Engineer: How does a helical minibinder grip a surface that mixes acids, bases and small polar groups with hydrophobic patches? That is the problem posed by this site on recombination protein NinB from Prevotellaceae.

The target sequence is: MIFNLNNDKDRADYKDYCNGLYMDALKSGKGFIVEVKKKHRPRSLAQNSYLHVCLQYFASEFGYDEEYVKYNIFKQIVNREIFAKQRTNRRGQPVTYWRSTADLDTKELTDAIEKFRNYSSMVAGLYIPEPNEEAALLEAQKQIALYEKYL

The starting binder is: SEREVIVHIFRQLKESERELAQSERELREWYREKMKESKDEEEKKSIRKQYEILMASVKLGQRKTKNRLEMLRKNSPEEVKEVLKKMEAEQ

Analyst: It has to pair charges and satisfy buried polar groups while fitting the surface. Every structure here, and every gain, loss or tie, is a computational estimate rather than a measurement.

Engineer: Does the binder bind better with Glu19 to Gln, Glu26 to Lys, Trp30 to Glu and Lys49 to Leu?

Analyst: No, it is predicted to bind far worse, with no reliable pose. Originally, Glu19 pairs with target Lys70 and Lys75, Glu26 hydrogen-bonds to target Asn48, and Trp30 and Lys49 rest against target Leu45 and Glu134. Disrupted pairing and packing could both contribute.

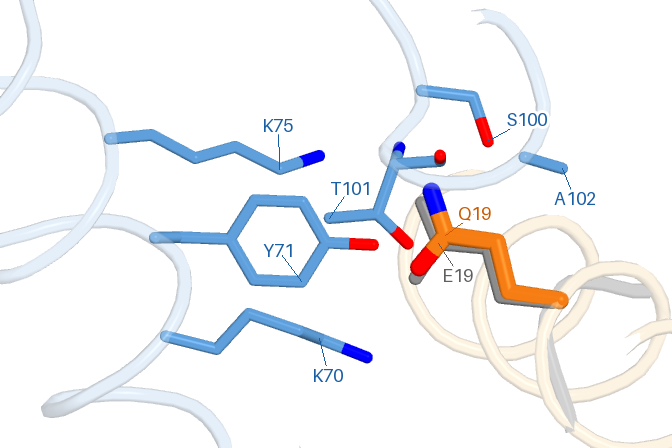
Glu19 to Gln is overlaid on the earlier pose, old side chain gray and new orange, with target Lys70, Lys75 and Thr101 in blue. Only one of the repeated predictions is pictured each time, with dashes for its possible hydrogen bonds; the text goes by what most predictions agree on, which may be fewer bonds.

Engineer: I'm tempted to drop Leu20 to Tyr. Would I miss a better binder?

Analyst: Yes, keep it; predicted binding improves, and it becomes the working design. Tyrosine preserves leucine's packing against target His52 and adds a hydrogen bond to target Glu66. That bond may outweigh what is lost nearby, including binder Lys64's salt bridge to the same glutamate.

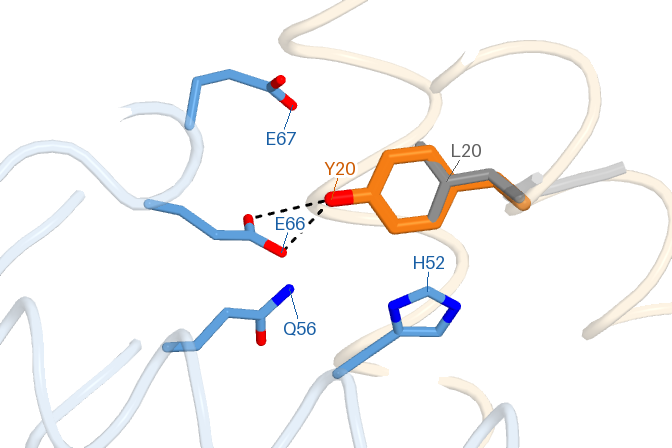
Leu20 to Tyr is shown with target His52 and Glu66.

Engineer: Is the Gln12 to Trp variant stronger than the working design?

Analyst: No, it is modelled as weaker. Tryptophan still lies against target Tyr71, but the backbone hydrogen bond from position 12 disappears, as do binder Glu15's contacts with that tyrosine. The bulky ring probably disturbs this cluster.

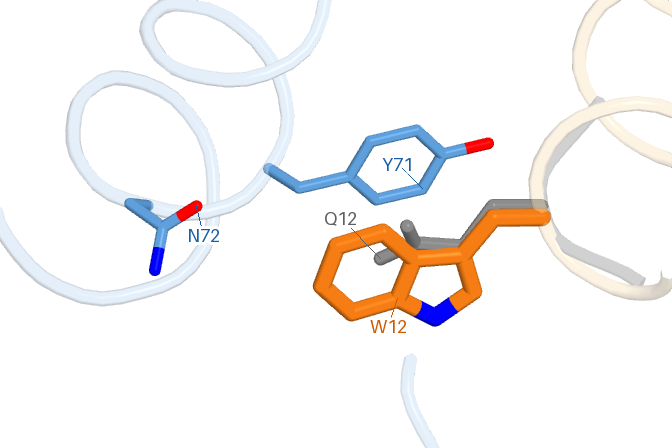
Gln12 to Trp is shown with target Tyr71 and Asn72.

Engineer: I need something at least as good as the working design. Does combining Gln12 to Arg, Tyr20 to Phe, Glu37 to Arg and Arg68 to Tyr clear that bar?

Analyst: No, the prediction falls far short. Phe20 lacks the hydroxyl that bonds to target Glu66, Arg37 forfeits a salt bridge to target Arg43, and Tyr68 replaces one to target Asp65 with a hydrogen bond and packing. Arg12 holds on to target Tyr71, but binder Glu15 again lets go. The blame cannot be divided among them.

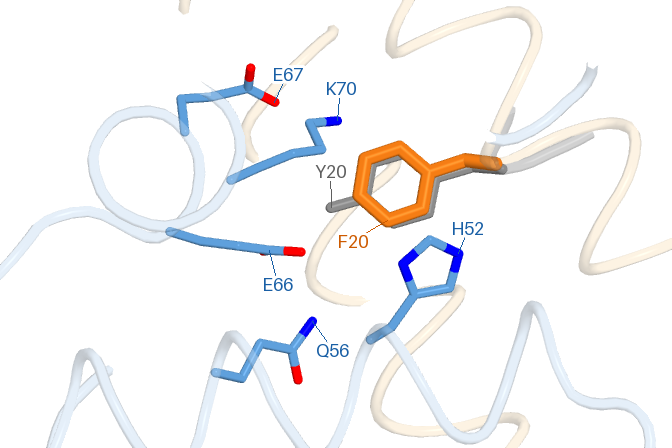
Tyr20 to Phe is shown with target His52 and Glu66.

Engineer: Does binding improve with Gln12 to Arg, Glu15 to Phe, Glu26 to Leu and Glu33 to Tyr?

Analyst: No, it is computed to be much worse, and the binder's placement is uncertain. Phenylalanine cannot reproduce Glu15's salt bridge to target Lys75, nor leucine Glu26's hydrogen bond to target Asn48. Both are plausible causes, though neither is isolated.

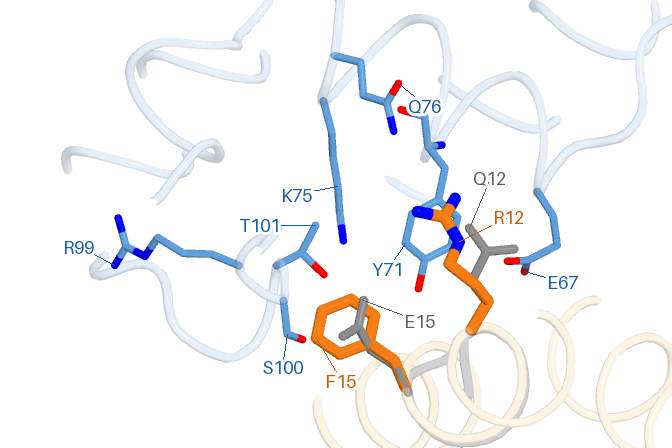
Gln12 to Arg and Glu15 to Phe are overlaid on the earlier pose near target Tyr71 and Lys75.

Engineer: Would dropping Glu33 to Leu mean missing a better binder?

Analyst: No, expected binding is about the same, so the working design stands. Glu33 only grazes target Leu45, and leucine finds no lasting partner, suggesting a peripheral position.

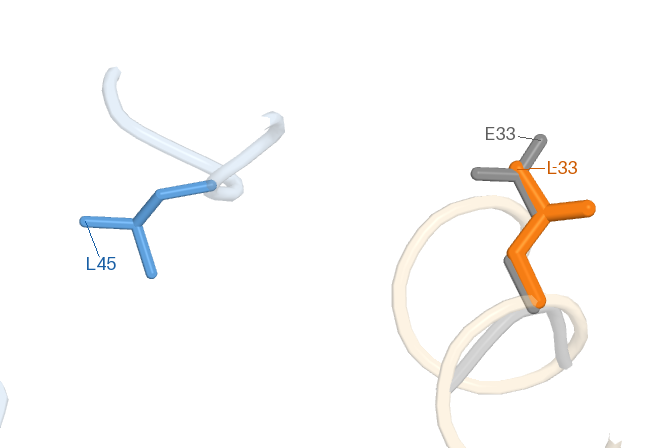
Glu33 to Leu is shown with target Leu45.

Engineer: Is a variant with Glu26 to Asp, Glu33 to Asp, Lys34 to Glu and Leu60 to Val stronger?

Analyst: Yes, it is predicted to be stronger, and all four substitutions enter the working design. Lys34 puts a positive charge beside target Arg43, whereas Glu34 forms a salt bridge with target Arg41 and a hydrogen bond with target Ser44. Val60 keeps leucine's contact with target Glu148 and also meets target Gln56 and Ile144. Asp26 retains the bond to target Asn48, while Asp33 has no steady partner. Better charge matching and packing may both help, but neither is tested alone.

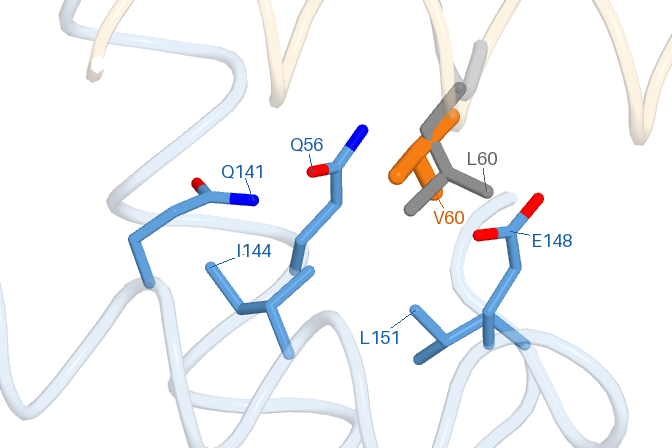
Leu60 to Val is shown with target Gln56, Ile144 and Glu148.

Engineer: Is Gln50 to Glu at least as good as this working design?

Analyst: Yes, it matches in the predictions, but is not carried forward. Gln50 hydrogen-bonds to target Arg43 and the backbone of target Pro131. Glutamate exchanges those bonds for a salt bridge with that arginine, apparently an even trade.

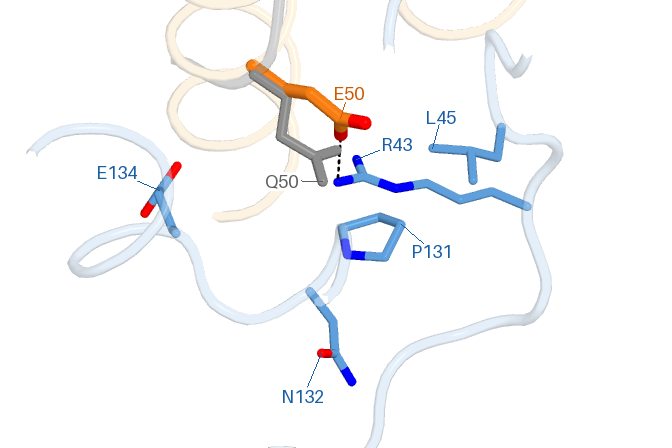
Gln50 to Glu is shown with target Arg43 and Pro131.

Engineer: Does the binder do better with Glu15 to Trp, Leu54 to Ile, Ser57 to Lys and Val60 to Tyr?

Analyst: No, predicted binding is far worse, without a dependable pose. Ser57 normally nestles against target Val53 and Gln56, with binder Val60 alongside, so larger residues may crowd that stretch. Tryptophan also removes the charge through which Glu15 pairs with target Lys75.

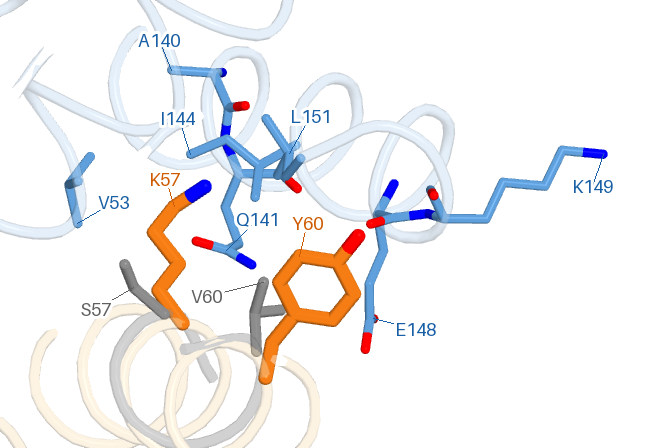
Ser57 to Lys and Val60 to Tyr are overlaid on the earlier pose near target Val53, Ile144 and Glu148.

Engineer: Suppose I skip the trial of Leu13 to Ala, Leu54 to Ser, Gly61 to Phe and Arg63 to Ile. Do I miss an improvement?

Analyst: No, drop it; modelled binding declines sharply. Ala13 loses target Glu67, Ser54 gives up most of leucine's packing against target Ser49 and Tyr50, and Ile63 loses the salt bridge to target Glu148. Phe61 gains packing around target His52, and Ile63 against target Tyr147 and Leu151, but seemingly too little to compensate. Binder Tyr20 also loses its bond to target Glu66.

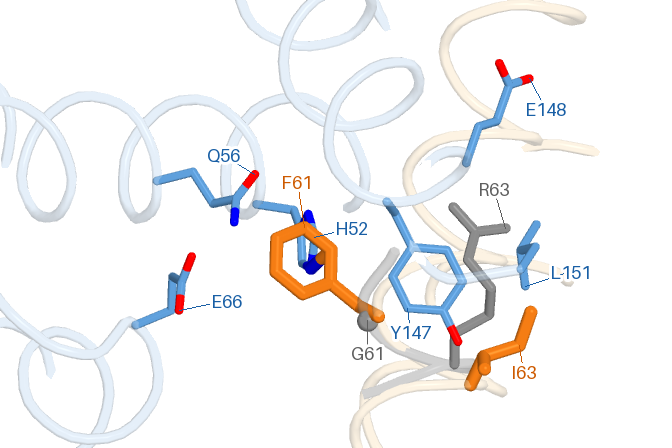
Gly61 to Phe and Arg63 to Ile are shown with target His52, Glu66, Tyr147 and Leu151.

Engineer: Do Glu42 to Arg, Glu43 to Asp, Ser57 to Glu and Lys64 to Glu make a stronger binder?

Analyst: No, a far weaker one is predicted, with no trustworthy placement. In the working design Lys64 pairs with target Glu66 and Glu67, so glutamate there probably meets repulsion. Glu57 may fit poorly in serine's space, and the shorter Asp43 may strain the pairing with target Arg41.

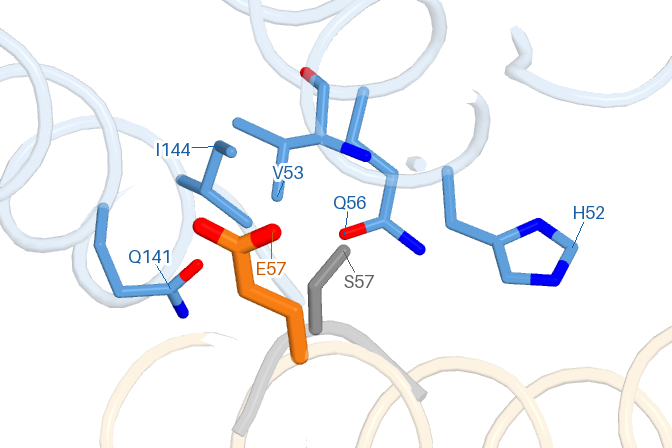
Ser57 to Glu is overlaid on the earlier pose near target Val53 and Gln56.

Engineer: Does a variant with Glu19 to Tyr, Ser23 to Tyr, Leu27 to Glu and Arg68 to Asn at least match the working design?

Analyst: No, it is computed to fall well below, and no clear pose emerges. Glu19 ordinarily links target Lys70, Ser100 and Thr101, while Ser23 and Leu27 sit against target Ser49. The aromatic rings may break that network and overfill the space, although individual effects are unresolved.

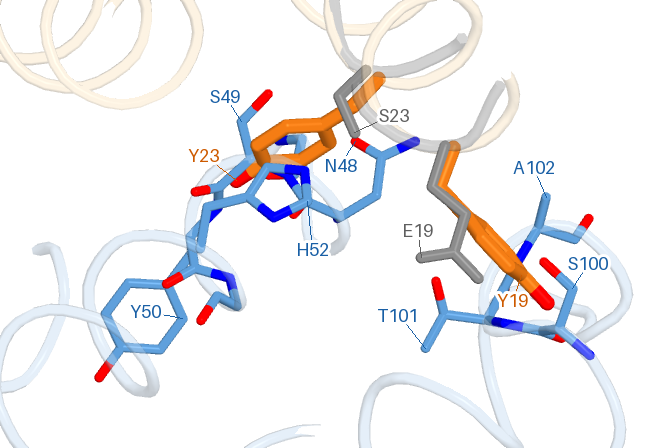
Glu19 to Tyr and Ser23 to Tyr are overlaid on the earlier pose near target Ser49, His52 and Thr101.

Engineer: Is binding better with Arg68 to Glu?

Analyst: No, it is predicted to be about the same, so arginine stays. A salt bridge to target Asp65 becomes a meeting of like charges, but binder Lys64 picks up that aspartate, which may offset the loss.

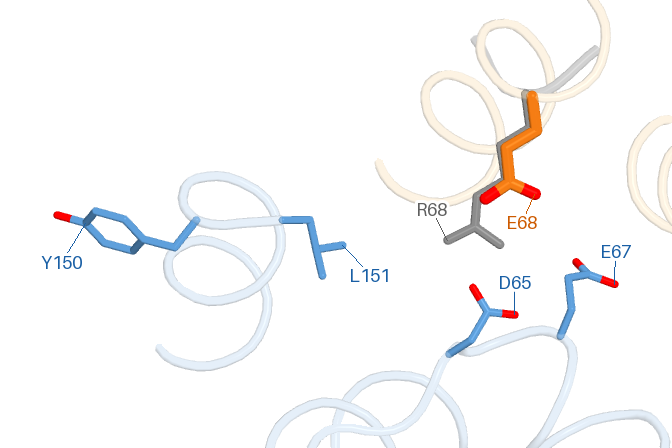
Arg68 to Glu is shown with target Asp65 and Leu151.

Engineer: If I leave out Ser23 to Lys, am I missing a better binder?

Analyst: No, leave it out; predicted binding drops steeply and the pose becomes unreliable. Ser23 fits against target Asn48, hydrogen-bonds to target His52 and bonds through its backbone to target Ser49. This substitution comes alone, so the position itself matters, probably because a long, charged side chain cannot fit.

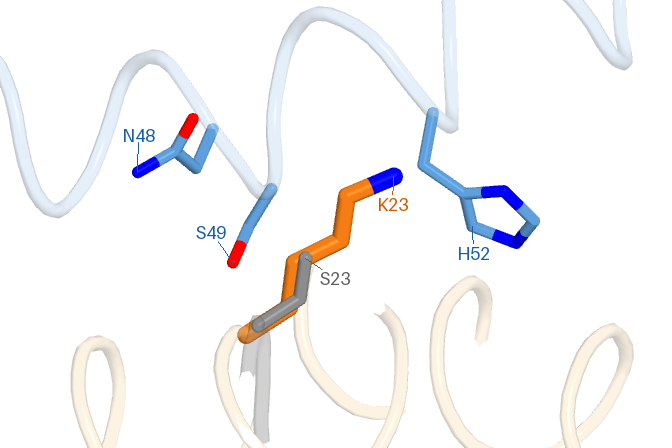
Ser23 to Lys is shown with target Asn48, Ser49 and His52.

Engineer: Is the Gln12 to Asn variant stronger?

Analyst: No, it is modelled as equivalent, and glutamine stays. The shorter amide preserves both the packing and the backbone hydrogen bond with target Tyr71, consistent with bulk being tryptophan's problem.

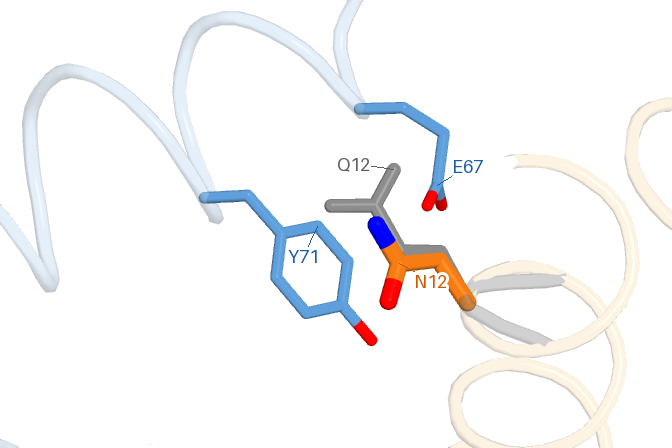
Gln12 to Asn is shown near target Glu67 and Tyr71, with the old binder overlaid on the new pose.

Engineer: I need to equal the working design. Do Leu13 to Asn, Ser16 to His, Ser46 to His and Leu54 to Lys manage that?

Analyst: No, expected binding falls far short. The binder adopts a different pose in which none of the four keeps a steady contact. Ser16's bonds to target Glu67, Lys70 and Tyr71 go, along with Ser46's to target Arg43 and Glu134 and the packing of both leucines. Which loss drives the shift is unclear.

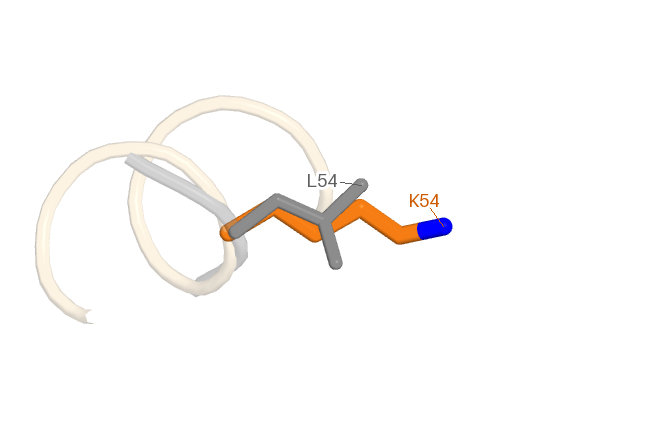
Leu54 to Lys is shown with the old binder overlaid on the new pose and no target residue near enough to draw.

Engineer: Does Glu34 to Tyr improve binding?

Analyst: No, the prediction is about level, so glutamate stays. Tyrosine loses the salt bridge to target Arg41 but still lies against target Arg43 and bonds to the backbone of target Ser44. A negative charge therefore seems optional here.

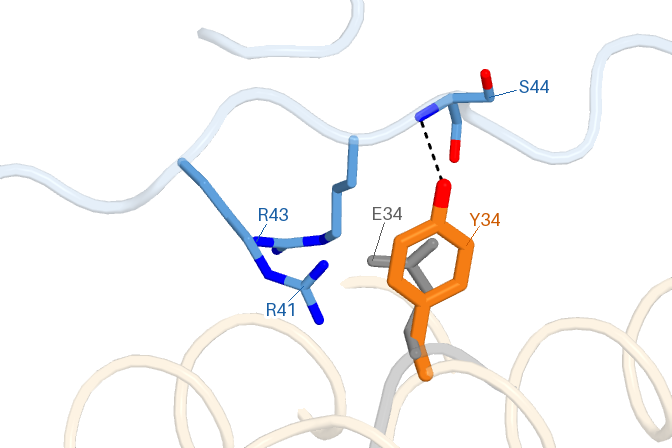
Glu34 to Tyr is shown with target Arg41, Arg43 and Ser44.

Engineer: Which design comes out best overall?

Analyst: The one carrying Leu20 to Tyr, Glu26 to Asp, Glu33 to Asp, Lys34 to Glu and Leu60 to Val. It is predicted to bind far better than the start, with a confidently modelled interface.

Its sequence is: SEREVIVHIFRQLKESEREYAQSERDLREWYRDEMKESKDEEEKKSIRKQYEILMASVKVGQRKTKNRLEMLRKNSPEEVKEVLKKMEAEQ

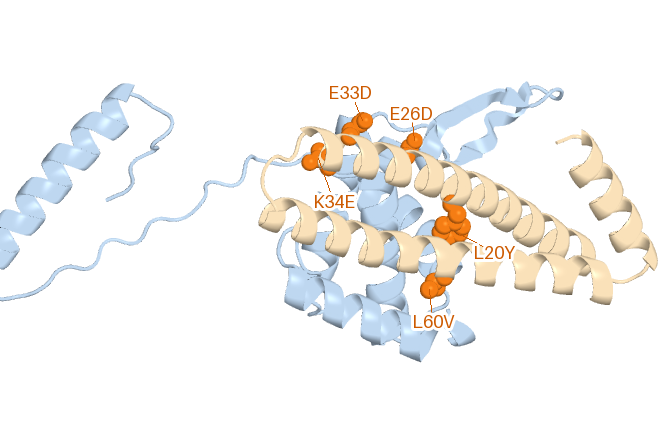
The final complex shows the target in pale blue and the binder in pale orange, with substituted side chains as orange spheres.

Engineer: What does this target want from a binder?

Analyst: On the binder's first helix, the predictions most directly favor tyrosine at 20, reaching target His52 and Glu66, a small serine at 23, and a modest amide at 12. Grouped substitutions suggest keeping Ser16 and the acids at 15 and 19 facing target Lys75 and Lys70. Position 34 accepts glutamate or tyrosine beside the target's arginines.

On the second helix, grouped trials favor hydrophobic Leu54 and Val60, small Ser57, and positive Arg63 and Lys64 facing the target's glutamates. Binder positions 33, 50 and 68 tolerate the single substitutions tried. The predictions argue against lysine at 23 and tryptophan at 12 and, less directly, against long charged residues at 57, polar ones at 54 and an acid at 64.